Side-chain swaps in a nanobody against a Planctomicrobium piriforme protein

The target was the protein required for attachment to host cells, from Planctomicrobium piriforme: MSYRREPRISNDTWILVADRAHAVVYHSIWPELAKLEPVQSLNHPEGSAHRDDVLTDRPGRFAAPGVPMQSGEPQTDFRHRTANDFAVELVDRLEQGRNNNEFGRLIVVAPPLFLGVLRDRYSAPLAKTIVLELDKELAEASTPEIADHVRQHLAEAVATT

The starting nanobody, numbered sequentially along its chain, was: QVQLQESGGGLVQAGGSLRLSCAASGRISDFYLMGWFRQAPGKEREFVATVFIDIDYPVYADFVKGRFTLSRDNAKNMVYLQMNSLKPEDTAVYYCGAFELDGYFRSAYAKNYWGQGTQVTVSS

In silico complex, binder last:
Amino acid sequence: MSYRREPRISNDTWILVADRAHAVVYHSIWPELAKLEPVQSLNHPEGSAHRDDVLTDRPGRFAAPGVPMQSGEPQTDFRHRTANDFAVELVDRLEQGRNNNEFGRLIVVAPPLFLGVLRDRYSAPLAKTIVLELDKELAEASTPEIADHVRQHLAEAVATT
Amino acid sequence: QVQLQESGGGLVQAGGSLRLSCAASGRISDFYLMGWFRQAPGKEREFVATVFIDIDYPVYADFVKGRFTLSRDNAKNMVYLQMNSLKPEDTAVYYCGAFELDGYFRSAYAKNYWGQGTQVTVSS
């Protein structure tokens, strides 16, 4: 009989703390979450790359697959879609992390409307890694504050089970 | 399957104290989260005081305001809630709850074990 390995779910945990303009991804270890270490910060300033600024910007750098890491398209329609564009960027980063085995468990912290925008973009495999979602605005919170909110939420959540 | 058994409830006057005990039939070190919850008539069950077992980190509900203290004895598989300065609004059925890691994934809730509850009544 050949030796089999069962699929393992890594205790490496990413915690995405985001709003529509800012995000930080932290690494921690499930289930204790004793220490949160920043992995990456991402920003998507509202109103970036307006058409009026095109004389100093490279207008095509954001409009196609493989768009450069610089500012977005200089068009008014682009600004109306900034929250969706940021959510795509964030989900792409999470998918990269999942594909590279950087985490087995995901916690998502975002304001309610942005949490809904993120949910619309998860692949099924990514969604299955989510162990917890918090509808909180914590993008500027310290790591001890984030951990305390997560622990408080877990204690509250099990009360109604 | 794990069983939880609460004791120590009763009738007490406002300002009084009670100590609740919860005995677990299995090792409490096998749980992720364990502690005390309460349900008053007509209300949903709410958390009171819990401990995250592996890191020995207690979390208290805001309404506790330092009046209650959670403790545990791993050797005896016991969790305790010392309740001081009791108020009439603390009147409820108090439940011991214990939660395993593996029940966590599908609903964001642990697989749960509940005791039958112990009544705490605080008269004015």
């Amino acid at each position: 009989m050949s030796y089999r390995r069962e699929p393992r779910i890594s205790n490496d945990t990413w915690i995405l703390v985001a709003d529509r303009a800012h995000a930080v991804v932290y690494h921690s270890i499930w289930p204790e979450l004793a220490k949160l270490e920043p992995v990456q910060s991402l920003n998507h300033p509202e109103g970036s790359a307006h058409r009026d600024d095109v004389l100093t910007d490279r207008p095509g750098r954001f409009a196609a697959p493989g768009v450069p890491m610089q500012s977005g398209e200089p068009q008014t329609d682009f600004r109306h879609r900034t929250a969706n564009d940021f959510a795509v960027e964030l989900v792409d980063r999470l998918e990269q992390g999942r594909n590279n085995n950087e985490f087995g468990r995901l916690i998502v912290v975002a304001p309610p409307l942005f949490l809904g925008v993120l949910r619309d973009r998860y692949s099924a495999p990514l969604a299955k890694t989510i162990v917890l979602e918090l509808d909180k605005e914590l993008a500027e919170a310290s790591t001890p504050e984030i951990a305390d909110h997560v622990r408080q939420h877990l204690a509250e959540a099990v009360a109604t089970t | 399957q794990v069983q939880l058994q609460e004791s120590g409830g009763g009738l007490v006057q406002a300002g009084g104290s009670l100590r609740l005990s919860c005995a677990a039939s299995g090792r409490i070190s096998d749980f992720y989260l364990m502690g005390w919850f309460r349900q008053a008539p007509g209300k949903e069950r709410e958390f009171v005081a819990t401990v995250f077992i592996d890191i020995d980190y207690p979390v208290y509900a805001d309404f506790v305001k330092g009046r209650f203290t959670l403790s545990r004895d791993n050797a005896k598989n016991m969790v305790y809630l010392q309740m001081n300065s009791l108020k009439p609004e603390d009147t409820a059925v108090y439940y011991c709850g214990a939660f395993e890691l593996d029940g966590y994934f599908r609903s964001a809730y642990a697989k749960n074990y509940w005791g039958q509850g112990t009544q705490v009544t605080v008269s004015s």

All structures and binding effects here were computed, so they are plausible estimates rather than measurements.

1. The first candidate combined Y57F in CDR2 with L101I in CDR3. Tyr57 had hydrogen-bonded to target Asp148 and leaned on Arg151, while Leu101 touched target Pro31. Predicted affinity decreased. Phe57 kept the Arg151 contact but lacked the bonding hydroxyl, and Ile101 lost hold of Pro31. Either loss could have mattered, and the starting design remained the parent.

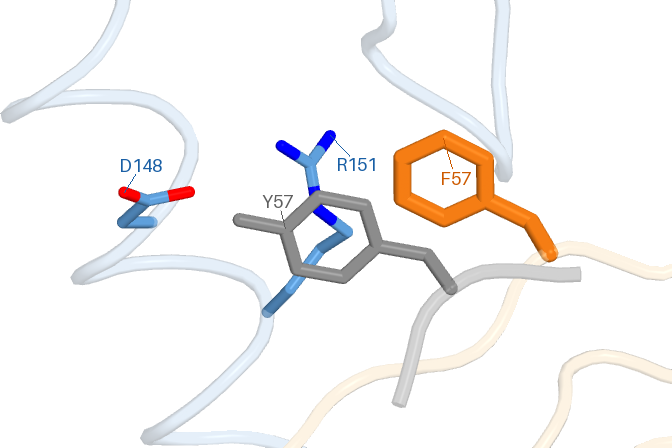
Y57F beside target Asp148 and Arg151, with the old side chain gray, the new one orange and target residues blue. Each close-up shows one of several predicted models, with close polar atoms joined by dashes; a bond that most other predictions lack is treated as absent in the text.

2. A108F enlarged a CDR3 alanine that had no lasting target contact. The modelled interaction got stronger, and this candidate became the parent. Phe108 settled against target Trp30, probably burying hydrophobic surface beyond a methyl group's reach.

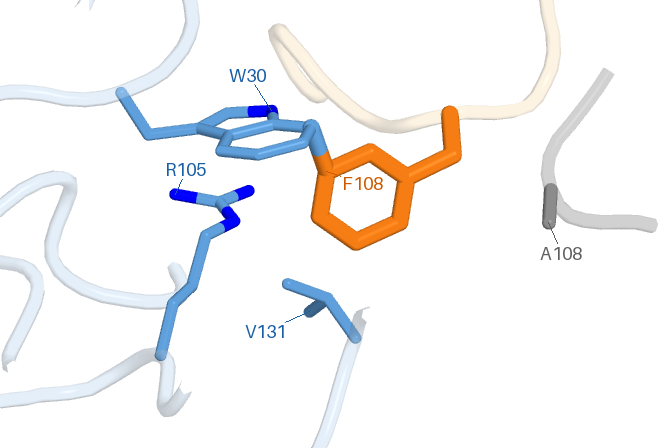
A108F with target Trp30, Arg105 and Val131.

3. F99W and Y104T both altered CDR3. Phe99 had rested on target Val158, and Tyr104 lay against target Arg4 and Arg5, hydrogen-bonding to the latter's backbone. Predicted affinity fell sharply. Trp99 kept Val158 and added a hydrogen bond to target Thr161, while Thr104 touched only target Glu6. Lost tyrosine contacts or the bulkier indole may have been responsible.

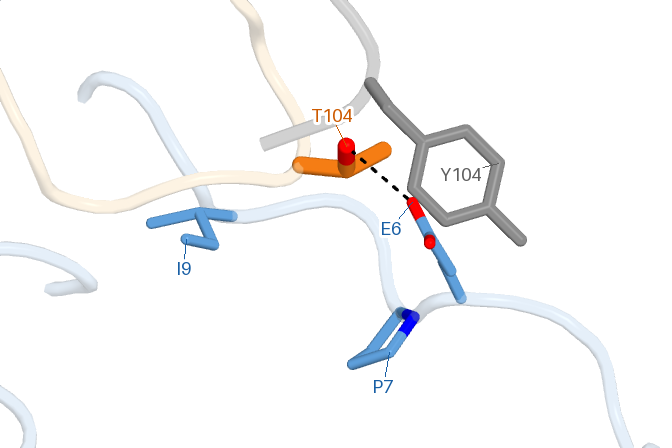
Y104T near target Glu6, Pro7 and Ile9.

4. Y57D replaced the tyrosine contacting target Asp148 and Arg151, and F105R replaced a CDR3 ring that grazed target Arg105. The candidate was predicted to bind more weakly. Asp57 sat near the likewise negative Asp148, and binder Tyr32 lost its hydrogen bond to target Pro31. Those costs perhaps outweighed new CDR3 contacts with target Ile9 and Arg105.

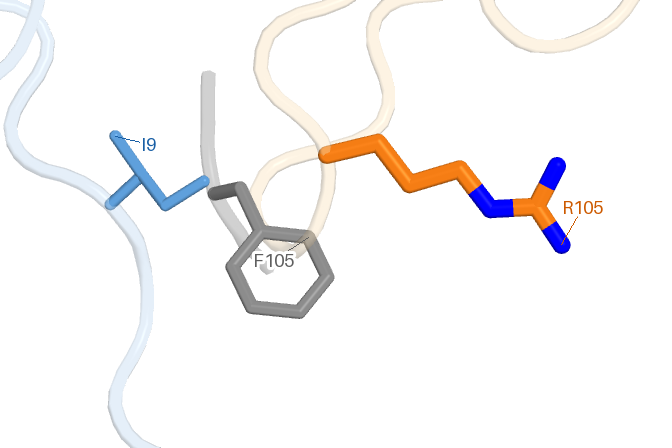
F105R near target Ile9.

5. F108M put a flexible side chain in place of the ring lying on target Trp30. Predicted affinity was essentially unchanged, so the parent stayed. Met108 touched target Leu154 instead, and binder Tyr109 reached target Thr161, suggesting a roughly even trade of packing.

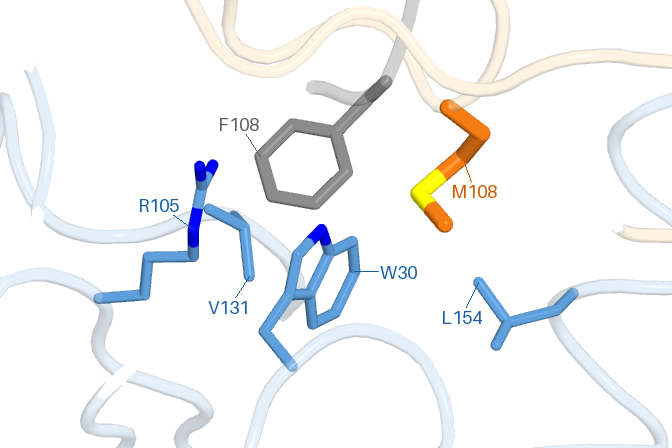
F108M among target Trp30, Arg105, Val131 and Leu154.

6. L101W, R106F, F108Y and N112T came together in CDR3. Leu101 had touched target Pro31, Phe108 met target Trp30, Asn112 hydrogen-bonded to target Thr161, and Arg106 had no stable partner. This was a poorer predicted binder. Trp101 covered Trp30 and Pro31, Phe106 reached target Trp30, Leu154 and Ala157, and Thr112 kept the hydrogen bond, but Tyr108 disengaged. The large rings may have competed for one patch.

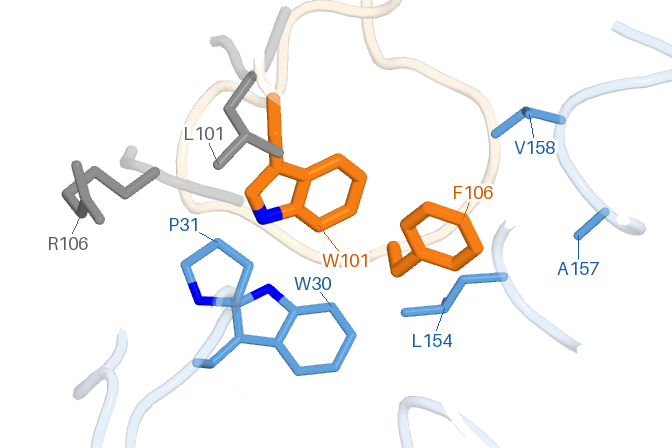
R106F and L101W with target Trp30, Pro31, Leu154, Ala157 and Val158.

7. This candidate carried T50L and Y57N in CDR2, plus F105N and F108D. Thr50 and Phe105 had skimmed target Ala155 and Arg105 respectively, Tyr57 engaged target Asp148 and Arg151, and Phe108 met target Trp30. The modelled interaction got far weaker. No reliable pose emerged, so the new contacts were unknown, though replacing three aromatics with small polar residues plausibly removed useful packing.

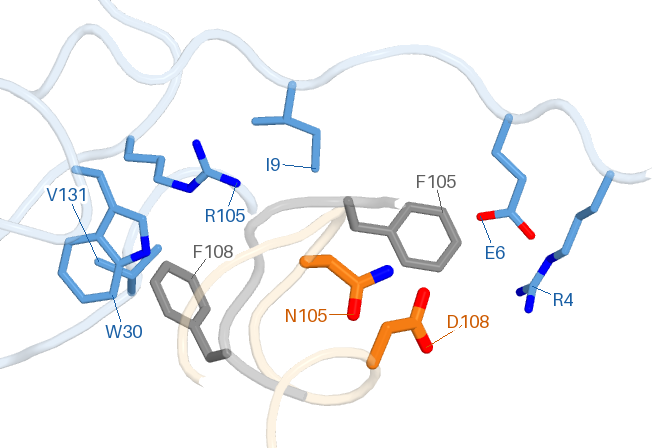
F105N and F108D laid onto the parent's pose, near target Ile9, Trp30, Arg105 and Val131.

8. D54H changed a CDR2 aspartate close to target Glu32, and S107L changed a CDR3 serine without a regular partner. Predicted affinity increased, and both swaps were carried forward. His54 only brushed Glu32, while Leu107 met target Val158 and binder Phe108 left target Trp30. Relief of charge repulsion, new hydrophobic packing or both could explain the gain.

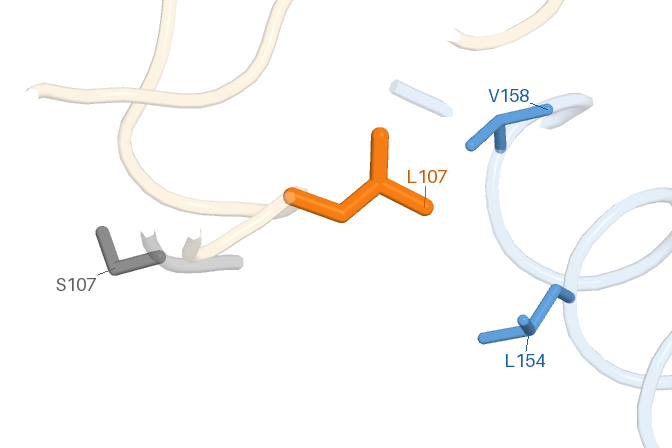
S107L beside target Leu154 and Val158.

9. Y32G in CDR1 was paired with Y104V. Tyr32 had rested on target Pro31 and hydrogen-bonded to its backbone, while Tyr104 in this parent bonded through its own backbone to target Arg105. The candidate was predicted to bind more tightly and became the parent. Gly32 made little contact, but Val104 nestled among target Ile9, Arg105, Thr129 and Val131. Binder Phe52 gained target Pro31 and His54 hydrogen-bonded to target Glu32, although Leu107 and Phe108 lost contacts with the target's C-terminal helix. Smaller side chains may have let the loops reseat.

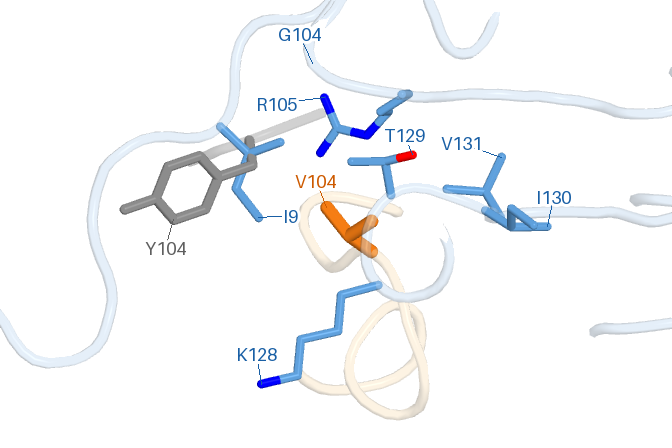
Y104V among target Ile9, Arg105, Thr129 and Val131.

10. I55T, Y57W, F105V and N112S spanned CDR2 and CDR3. Ile55 had touched target Glu32 and Ala34, and Tyr57 still engaged target Asp148 and Arg151. Phe105 lay against target Lys128, their backbones hydrogen-bonded, and Asn112 bonded to target Thr161. The result was a better predicted binder and the next parent. Thr55 kept Glu32, Trp57 kept Arg151 without the Asp148 bond, Val105 moved to target Ile9 and Thr129, and Ser112 scarcely reached Thr161. Binder Asp102 and Gly103 gained hydrogen bonds to target Asn11, while His54 lost its bond to Glu32. A better CDR3 fit possibly outweighed the losses.

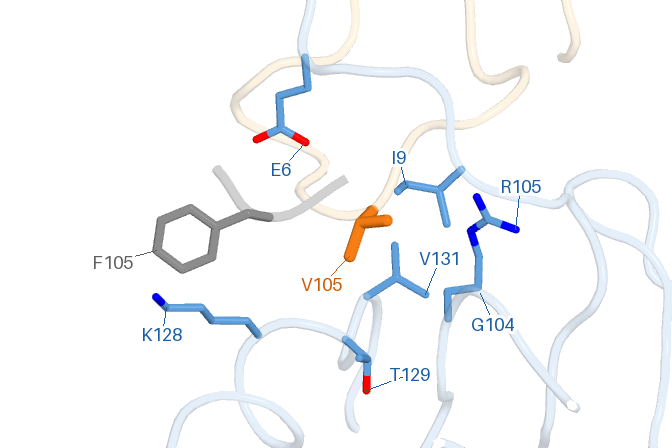
F105V with target Ile9, Lys128 and Thr129.

11. V104M and Y109N altered a valine whose backbone now bonded to target Arg105 and a CDR3 tyrosine with no persistent contact. The modelled interaction weakened. Met104 kept that bond and Asn109 stayed unengaged, but the binder lost its hydrogen bonds to target Asn11 and the packing of His54 against target Glu32. The effect seemed indirect, perhaps through loop shape.

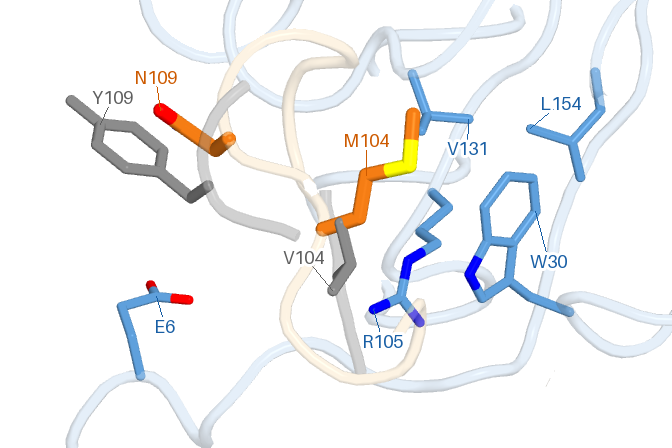
V104M and Y109N with target Glu6, Trp30, Arg105, Val131 and Leu154.

12. Next came H54K, W57D, R106Q and L107F. His54, Trp57 and Arg106 had touched target Glu32, Arg151 and Lys128 respectively, while Leu107 sat among target Trp30, Val131 and Leu154. Predicted affinity held about level, and the parent was retained. Lys54 stayed on Glu32, Asp57 formed a salt bridge with Arg151, Gln106 disengaged, and Phe107 lay along target Leu154, Ala157 and Val158. The new contacts may have balanced the losses, which included binder Gly103's hydrogen bonds.

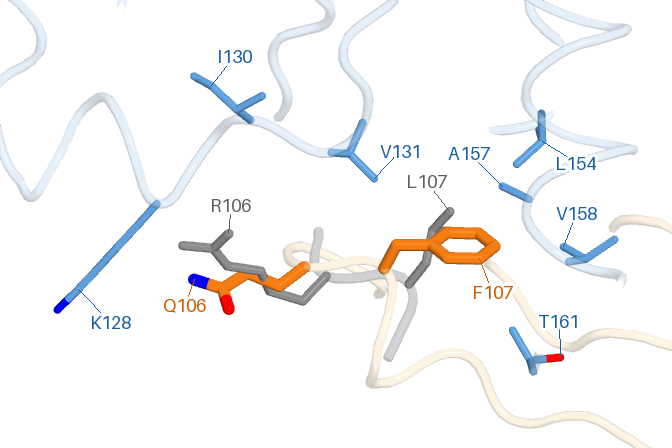
L107F and R106Q near target Lys128, Val131, Leu154, Ala157 and Val158.

13. V59P in CDR2 joined D102S, R106F and S112R. Val59 had touched target Arg151 and Gln152, and Asp102 made a salt bridge with target Arg8 and a hydrogen bond with Asn11. Arg106 rested on target Lys128, and Ser112 grazed target Thr161. This was expected to be a much weaker binder. Ser102 lost both partners and Pro59 lost Gln152, while Phe106 kept Lys128. Arg112 engaged target Val158 and Thr161, but framework Phe37 and Arg45 lost contacts with target Val158 and Ala159. Disruption at either site could have been costly.

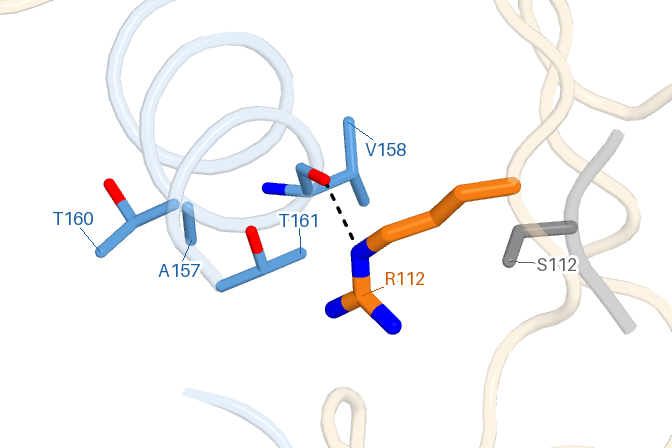
S112R beside target Ala157, Val158, Thr160 and Thr161.

14. T55V, D102P, L107S and Y109H were tried together. Thr55 had touched target Glu32, Asp102 held target Arg8 and Asn11, Leu107 covered target Trp30, Val131 and Leu154, and Tyr109 had no steady partner. Predicted affinity decreased greatly. Val55 kept Glu32 and His109 remained free, but Pro102 and Ser107 hardly reached the target. The pose shifted, and binder Gly103 and Val104 lost their backbone hydrogen bonds. Removing both a charge pair and hydrophobic packing probably unseated CDR3.

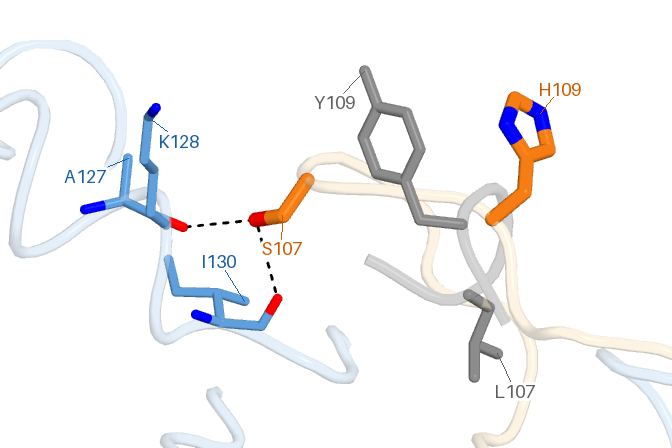
L107S and Y109H near target Ala127, Lys128 and Ile130.

15. D102L and Y109F replaced the aspartate paired with target Arg8 and Asn11, and the unengaged tyrosine. The candidate was predicted to bind more weakly. Leu102 made only a backbone hydrogen bond to target Arg105, binder Gly103 lost Asn11, and Phe109 found no partner. The missing carboxylate was the likelier cause, though it was never removed alone.

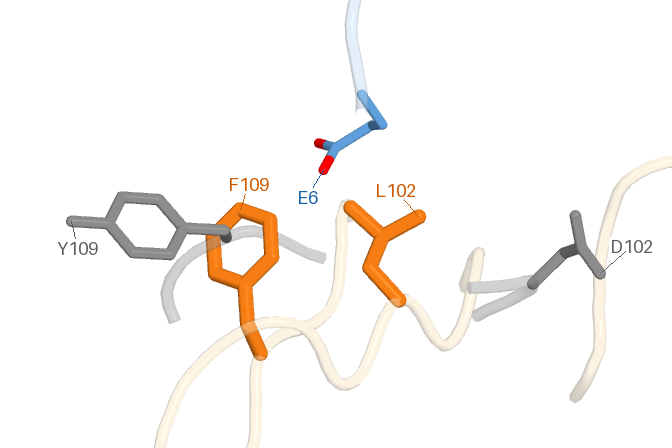
D102L and Y109F with target Glu6.

Candidate 10 was the best overall, with a confidently modelled interface and far higher predicted affinity than the start. It carried Y32G, D54H, I55T, Y57W, Y104V, F105V, S107L, A108F and N112S: QVQLQESGGGLVQAGGSLRLSCAASGRISDFGLMGWFRQAPGKEREFVATVFIHTDWPVYADFVKGRFTLSRDNAKNMVYLQMNSLKPEDTAVYYCGAFELDGVVRLFYAKSYWGQGTQVTVSS

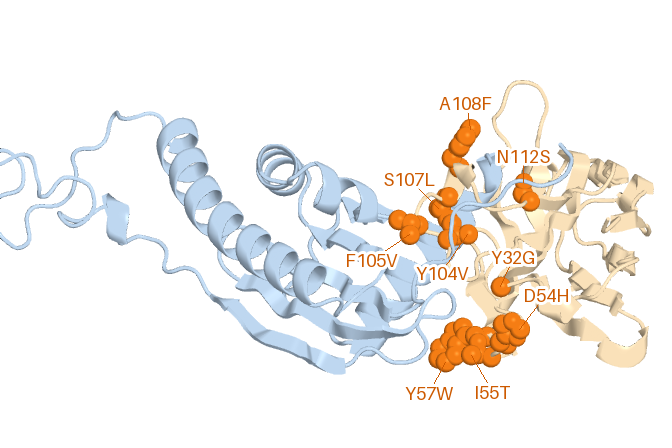
The final complex, with the target pale blue, the binder pale orange and side chains differing from the start as orange spheres.

The predictions favored a hydrophobic grip on the target's C-terminal helix, from Arg151 to Ala159. Binder Phe37, Phe47, Phe52, Trp57, Val59, Phe99 and Trp114 supplied it, helped by a hydrogen bond from Arg45. In CDR3, they favored moderate aliphatic side chains: Leu101 and Leu107 around target Trp30, and Val105 against target Ile9 and Thr129. Phe108 was the only swap to raise predicted affinity alone, although its contact did not persist.

The favored polar arrangement was an acid at binder position 102 facing target Arg8 and Asn11, Glu100 paired with target Arg5, and backbone bonds from Gly103 and Val104. Glycine at binder position 32 and a non-acidic residue at 54 also accompanied gains. Since most swaps came in groups, the cautions were tentative: the predictions disfavored removing Asp102, crowding target Trp30 with several large rings, and putting small polar residues at binder positions 107 or 108.